Target, an acyl carrier protein from Holospora (possibly a single domain of it): MGIDHSNSSVSLETKKKSVDEVFREISEILSQSVAHGKEITMESSITGTFGADSLDQIELVMDLERKFGCKISDEDISKLGTVGEIVELIMRLSSCEEKV

Starting antibody Fv: VH: EVQLQESGAELVRPGTSVKMSCKAAGYTLKNAVIGWVKQRPGHGLEWIGDIIPIYGITNYNEKFKGKATLTADTSSSTAYMQLSSLTSEDSALYYCARRDYPSESYKEYWGQGTLVTVSA VL: DIVMTQSPASLSASVGETVTITCRASENIDDYLTWYQQKQGKSPQLLVYNAATLAEGVPSRFSGSGSGTQFSLKINSLQPEDFGSYYCQHSKSVPPTFGTGTKLEIK

Structure prediction before any mutation:
């Protein structure tokens, strides 16, 4: 907790998160919000498997942006249906070299 | 249980390319990440890269960018690695490994390895 | 890149002994650490993931511990089938590098 995330460039330095870390961080967010104890796999559907409503999805996007230090466009949000699609999005955004 | 079948040994000349395969017969790639690992005698294990086959997302070790190209064909449940501009330093045993990502328990499967010998 | 250093590089021990192999990361990797066993002539096999979680089918005589930069794999009551090489690997970032390896010989 000691790192001030308002100084966003520090957490985004040079290292691209691995698939393992991305999947685990997404799973932790989901287990604390919409998964309700259900097993989480790449195929799990946010609305179908977990039954997330529109508010749940908005909160999920906010949690993802905070956790990964990224901005998720409305276009990208509309295409997110499964955990695997979220992993793909984060891996793609994490590779953007947005650090200075 | 899932068995990854890698393509057979290759004896090739320097400067050429080789493409090897890794097939998960009877299983889809939908939950999987396929990684590729190089092992030379006495040199341990080197991670080359991985691919998320359903999305075609690749990650490479910087040492292997330009050397290795990872692709996948989800309809045949097969991942591929191509090595280009081969030198003697590329002579090695190459493994593919599949990790499936259920949140409670990871499972991981390794192929038997593809031996590449680069000989003048 | 994060450098993973294992100790010892090689080790001989008798059946029934307890051994400990260590892995040090050059920077914090939290608990994103995996242990593999590779028997002679075979592919690596998953032993431990997330630093301390035993993979399915792995005997309870194996245990992983550590977080941050210091990690250990302990093998209690060493058996003949434990002969081989052991590797750690981090998965905190790309590239997820392997440790230098530890060769375990059974006397």
């Amino acid at each position: 907790m000691g790192i001030d995330h308002s100084n966003s460039s520090v957490s985004l330095e040079t290292k691209k998160k691995s698939v393992d870390e991305v999947f685990r961080e997404i799973s932790e967010i989901l287990s604390q919000s919409v998964a309700h104890g259900k097993e989480i796999t790449m195929e799990s559907s946010i609305t179908g498997t977990f039954g997330a409503d529109s508010l749940d999805q908005i909160e999920l996007v906010m949690d993802l942006e905070r956790k990964f230090g990224c901005k998720i466009s409305d276009e990208d949000i509309s295409k997110l249906g499964t955990v695997g699609e979220i992993v793909e999005l984060i891996m793609r955004l994490s590779s953007c070299e947005e650090k200075v | 249980e899932v068995q990854l079948q890698e393509s057979g040994a290759e004896l090739v000349r320097p400067g050429t390319s080789v493409k090897m395969s890794c097939k998960a017969a009877g299983y889809t790639l939908k939950n999987a990440v396929i990684g590729w690992v190089k092992q030379r005698p006495g040199h341990g294990l080197e991670w080359i890269g991985d691919i998320i086959p359903i999305y075609g997302i690749t990650n490479y070790n910087e040492k292997f960018k330009g050397k290795a190209t990872l692709t996948a064909d989800t309809s045949s449940s097969t991942a591929y690695m191509q090595l280009s501009s081969l030198t003697s330093e590329d002579s090695a045993l190459y493994y593919c490994a599949r990790r499936d990502y259920p949140s409670e328990s990871y499972k991981e499967y390794w192929g038997q390895g593809t031996l590449v010998t680069v000989s003048a | 890149d994060i450098v993973m250093t294992q100790s010892p590089a090689s080790l001989s021990a008798s059946v029934g002994e307890t051994v400990t192999i260590t892995c040090r990361a050059s920077e914090n990797i939290d608990d994103y650490l995996t242990w593999y066993q590779q028997k002679q002539g075979k592919s690596p096999q998953l032993l431990v993931y997330n630093a301390a979680t035993l993979a399915e089918g792995v005997p309870s005589r194996f245990s992983g511990s550590g977080s941050g930069t210091q990690f250990s794999l302990k093998i209690n009551s060493l058996q003949p089938e434990d002969f081989g090489s052991y590797y750690c690997q981090h998965s905190k970032s790309v590239p997820p590098t392997f440790g230098t390896g530890t060769k375990l010989e059974i006397k």

The site spans target helix residues V19 to R24 and G84 to E88, with loops around K16 and M42. Antibody residues are marked heavy or light and numbered sequentially along each chain. All structures and binding outcomes here come from a prediction model, not from measurement.

## Leucine at heavy 55

What does Y to L at heavy position 55 do?

Predicted binding is unchanged. Leucine still lies against target G84 and E88 but loses tyrosine's hydrogen bond to the E85 backbone, which appears dispensable. Tyrosine stays.

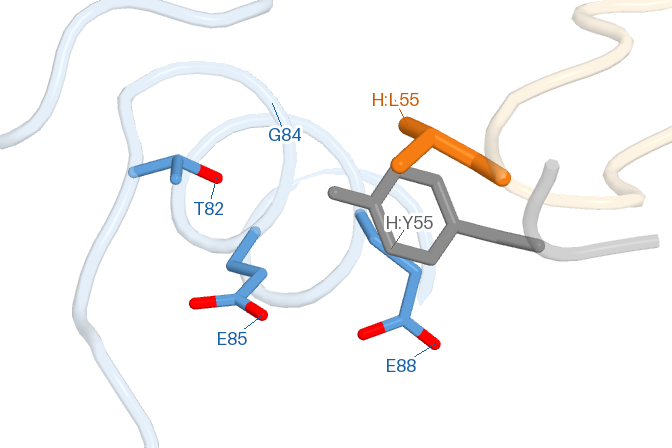
Heavy Y to L at position 55, with the old side chain gray, the new orange, and target G84, E85 and E88 blue. Dashes in these pictures mark polar contacts in a single prediction; the text follows the consensus of the predictions, so the two can differ.

## Valine at heavy 52

How does V fare in place of I at heavy position 52?

It is predicted to bind about as well. Isoleucine only grazes target V19 and M91, and the shorter valine grazes V19 alone, so little seems at stake. Isoleucine stays.

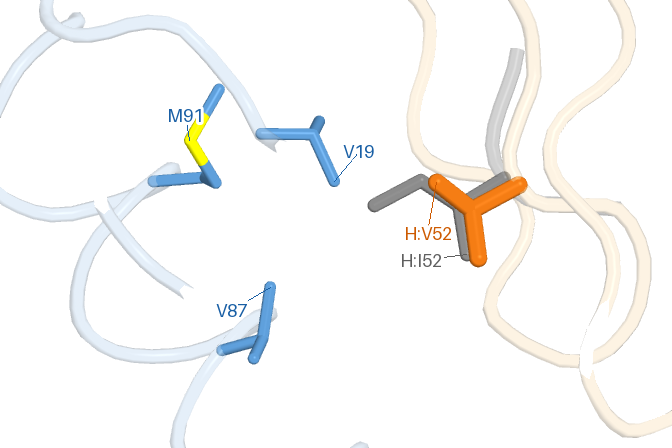
Heavy I to V at position 52, near target V19 and M91.

## Heavy 101 and light 27

What follows from Y to H at heavy position 101 with E to F at light position 27?

The variant is far less likely to bind, by the model, and is dropped. Heavy Y101 nestles against target V19, D20, F23 and M42 and hydrogen-bonds to D20, while light E27 pairs with target K15. The variant has no reliable pose, and neither change can be blamed alone.

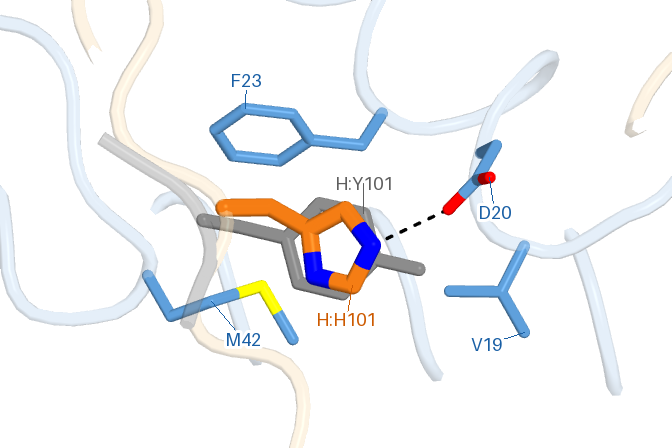
Heavy Y to H at position 101, beside target V19, D20, F23 and M42.

## Arginine at heavy 55

What about Y to R at heavy position 55?

Predicted binding improves, making this the best design so far. Arginine gives up the hydrogen bond to target E85 but forms a salt bridge with E88, and heavy I52 and I54 also settle against E88. A positive charge probably suits this acidic helix.

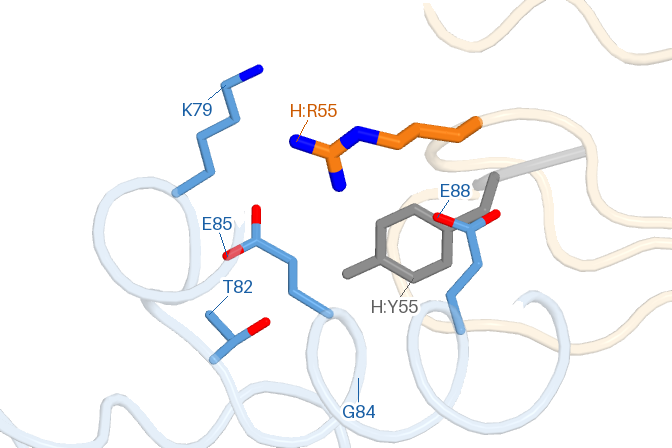
Heavy Y to R at position 55, near target K79, E85 and E88.

## Lysine at heavy 101

How does the design respond to Y to K at heavy position 101?

Predicted binding is greatly reduced, and tyrosine stays. The model cannot place the variant with confidence. Lysine could in principle pair with target D20, but it lacks the broad ring that covers V19, F23 and M42.

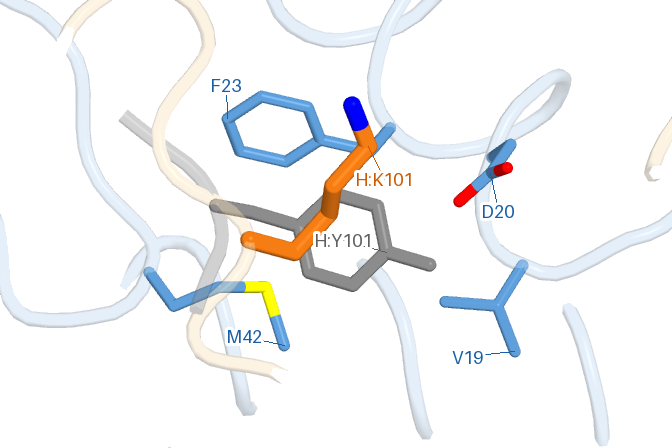
Heavy Y to K at position 101, beside target V19, D20, F23 and M42.

## Glycine at heavy 102

What comes of P to G at heavy position 102?

The variant is predicted to bind better and becomes the best design so far. Proline rests on target E39, whereas glycine only brushes F23 and E39 to T41, and heavy E104 now meets E39. The contacts do not clearly explain the gain, though a more flexible loop may fit better.

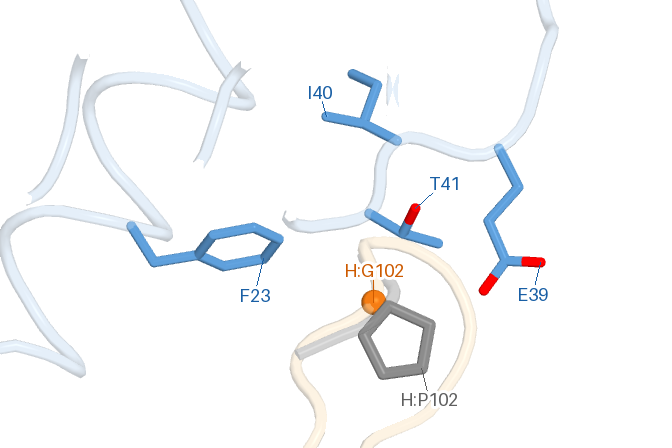
Heavy P to G at position 102, near target F23, E39, I40 and T41.

## Lysine at heavy 104

What happens with E to K at heavy position 104?

Predicted binding holds steady, so the change is not kept. Lysine removes a like-charge pairing with target E39 and still touches it, but forms no salt bridge. Charge seems to matter little here.

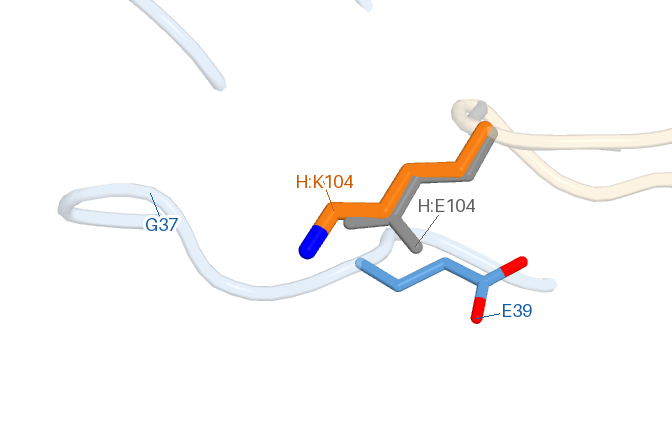
Heavy E to K at position 104, near target G37 and E39.

## Lysine at heavy 52

How does I to K at heavy position 52 turn out?

It is far inferior by the score and is discarded. Isoleucine now lies against target E88, and the lysine variant has no dependable pose. Since valine was tolerated earlier, this spot near target V19 and M91 probably favors a compact, nonpolar side chain.

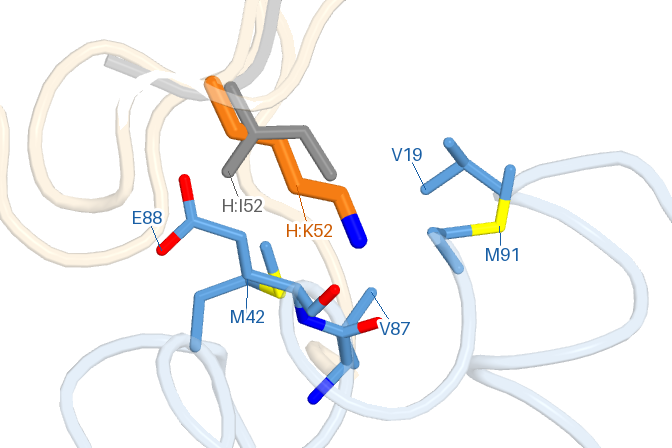
Heavy I to K at position 52, laid onto the earlier design's pose, near target V19, E88 and M91.

## Arginine at heavy 101

What is the effect of Y to R at heavy position 101?

Predicted binding is reduced, so tyrosine remains. Arginine forms a salt bridge with target D20, but heavy R99 loses its own. It also leaves target V19 and M42 and approaches the positive R24. The new bridge apparently cannot make up for the ring.

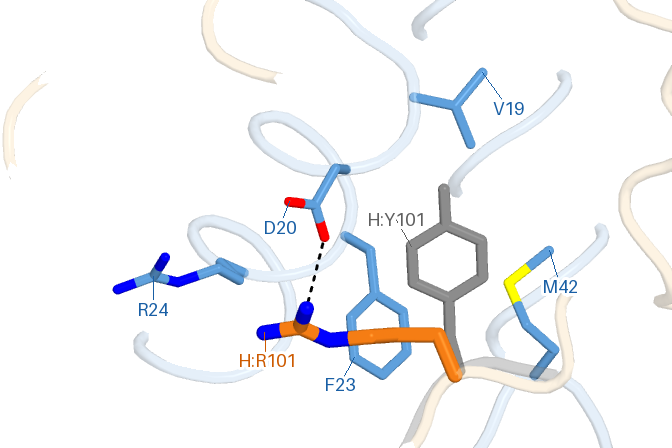
Heavy Y to R at position 101, near target D20, F23 and R24.

## Phenylalanine at heavy 55

Where does R to F at heavy position 55 lead?

The variant is predicted to bind worse and is set aside. The ring lies on target G84, E85 and E88, much as tyrosine did, but the salt bridge disappears and heavy I52 and I54 lose their hold on E88. This supports the value of a positive charge here.

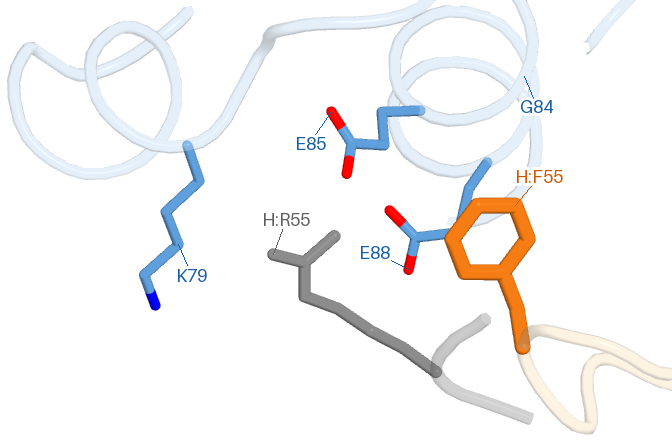
Heavy R to F at position 55, near target K79, G84, E85 and E88.

## Proline at heavy 99

What does R to P at heavy position 99 bring?

Predicted binding falls sharply, and arginine is retained. No trustworthy pose emerges. Proline cannot reproduce the salt bridge to target D20 and may also distort the loop.

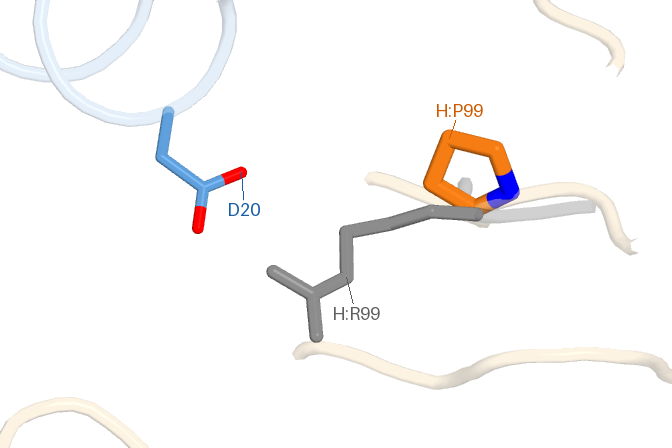
Heavy R to P at position 99, laid onto the earlier design's pose, near target D20.

## Heavy 103 and light 94

How do S to M at heavy position 103 and V to E at light position 94 fare together?

The variant is about as likely to bind, by the model, and neither change is kept. Methionine reaches target S27 but loses serine's side-chain hydrogen bond to I40, while glutamate adds contact with target S18. Their backbones still bond to target I40 and K16 respectively, which may explain the tolerance.

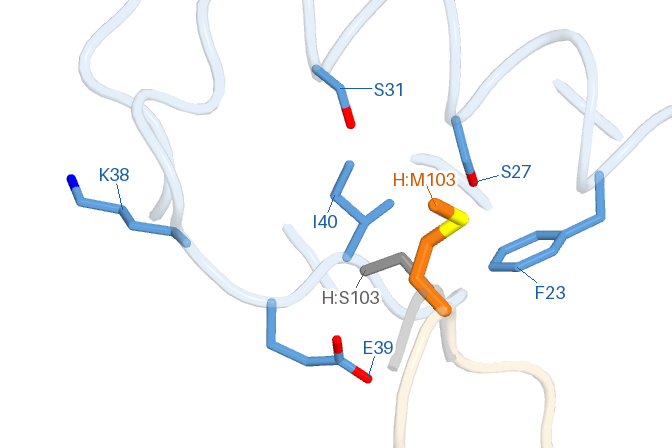
Heavy S to M at position 103, near target S27, E39 and I40.

## Arginine at heavy 105

What results from S to R at heavy position 105?

Predicted binding is unchanged, and serine stays. Both side chains only skim target E39, so the added charge finds no firm partner.

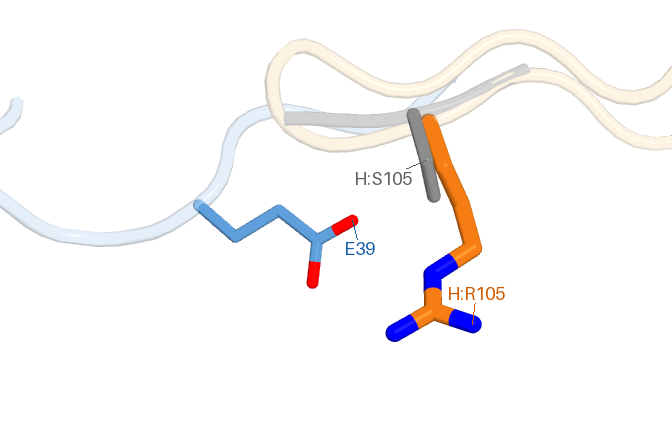
Heavy S to R at position 105, near target E39.

## Tyrosine at heavy 99

And R to Y at heavy position 99?

This variant is predicted to bind far worse and is dropped, with no convincing pose. Tyrosine constrains the backbone less than proline yet also fares badly, pointing to the lost salt bridge with target D20 as a shared cause.

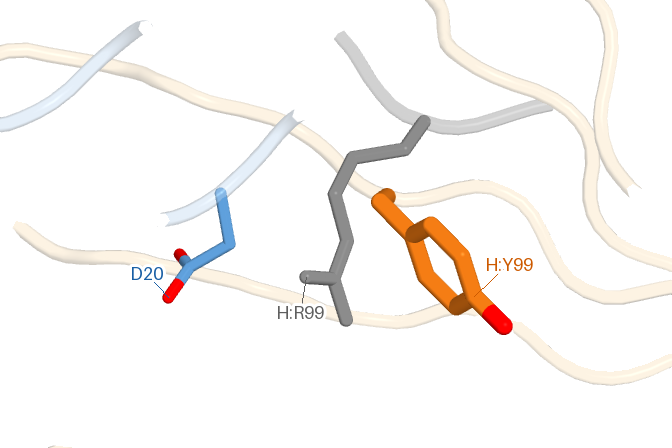
Heavy R to Y at position 99, near target D20.

## Leucine at heavy 54

How does I to L at heavy position 54 compare?

The two are level by the score, so isoleucine stays. Leucine loses target G84 but keeps E85 and E88, while heavy R55 loses its backbone hydrogen bond to E88. Either nonpolar shape seems adequate.

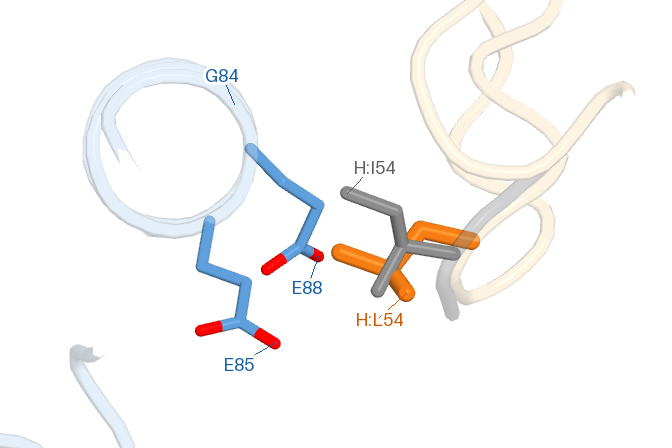
Heavy I to L at position 54, against target G84, E85 and E88.

## Glutamine at light 32

What follows Y to Q at light position 32?

The variant is less likely to bind, by the model, and is not kept. Tyrosine spreads across target D20, E21 and R24. Glutamine gains a hydrogen bond to E21 but leaves D20, suggesting that the ring's coverage is worth more.

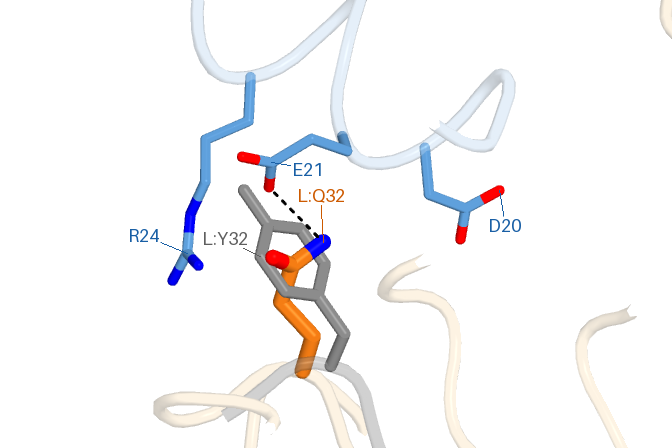
Light Y to Q at position 32, beside target D20, E21 and R24.

## Heavy 55 and 104

What if R to F at heavy position 55 joins E to G at heavy position 104?

Predicted binding is greatly reduced, and both are discarded. Phenylalanine again forfeits the salt bridge to target E88, and glycine loses contact with target E39. The drop exceeds that for phenylalanine alone, so a side chain at heavy 104 probably helps, at least in this combination.

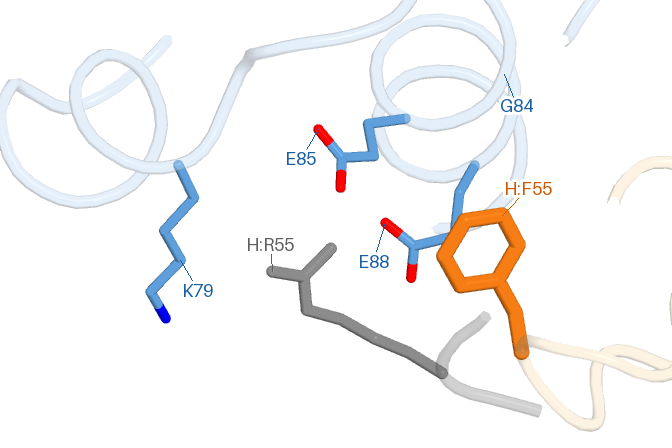
Heavy R to F at position 55, near target K79, G84, E85 and E88.

## Heavy 57 and light 93

What comes of I to H at heavy position 57 with S to G at light position 93?

The pair is superior by the score and is carried forward. Histidine keeps isoleucine's contact with target E88 and R92 and adds M91, though a backbone hydrogen bond to E88 goes. Glycine trades contact with target K15 for a backbone hydrogen bond to E21, and heavy V33 now meets target V19. Neither change can be credited alone.

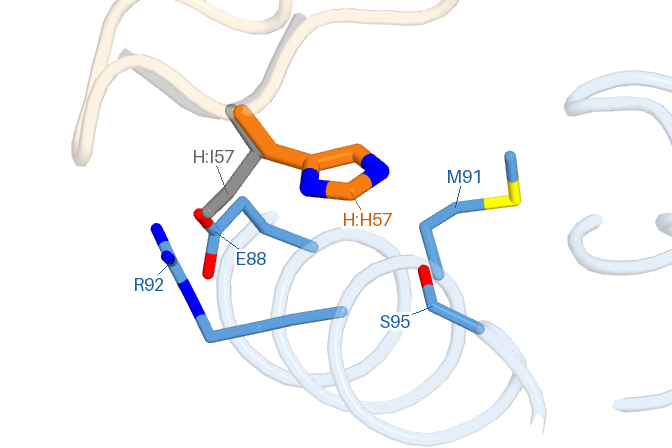
Heavy I to H at position 57, against target E88, M91 and R92.

## The resulting design

The best design overall carries heavy R55, H57 and G102 and light G93: VH: EVQLQESGAELVRPGTSVKMSCKAAGYTLKNAVIGWVKQRPGHGLEWIGDIIPIRGHTNYNEKFKGKATLTADTSSSTAYMQLSSLTSEDSALYYCARRDYGSESYKEYWGQGTLVTVSA VL: DIVMTQSPASLSASVGETVTITCRASENIDDYLTWYQQKQGKSPQLLVYNAATLAEGVPSRFSGSGSGTQFSLKINSLQPEDFGSYYCQHSKGVPPTFGTGTKLEIK

It is predicted to bind far better than the start, with a confidently modelled interface.

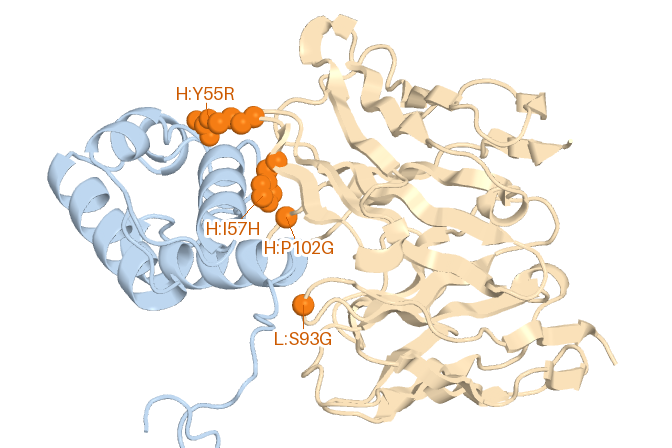
The final complex, with the target pale blue, the antibody pale orange and the changed side chains as orange spheres.

The predictions favor an interface centered on target D20, with arginine at heavy 99 for the salt bridge, tyrosine at heavy 101 covering the neighboring nonpolar patch, and tyrosine at light 32 spanning D20 to R24. Target E88 is best met by arginine at heavy 55, with compact nonpolar residues at heavy 52 and 54. Glycine is favored at heavy 102, and heavy H57 and light G93 are supported as a pair.

The predictions argue against losing either arginine, replacing those tyrosines with flexible polar side chains, or putting lysine at heavy 52. Positive charge appears to pay only where it forms a salt bridge without displacing something better, and it brings no predicted gain at heavy 104 or 105.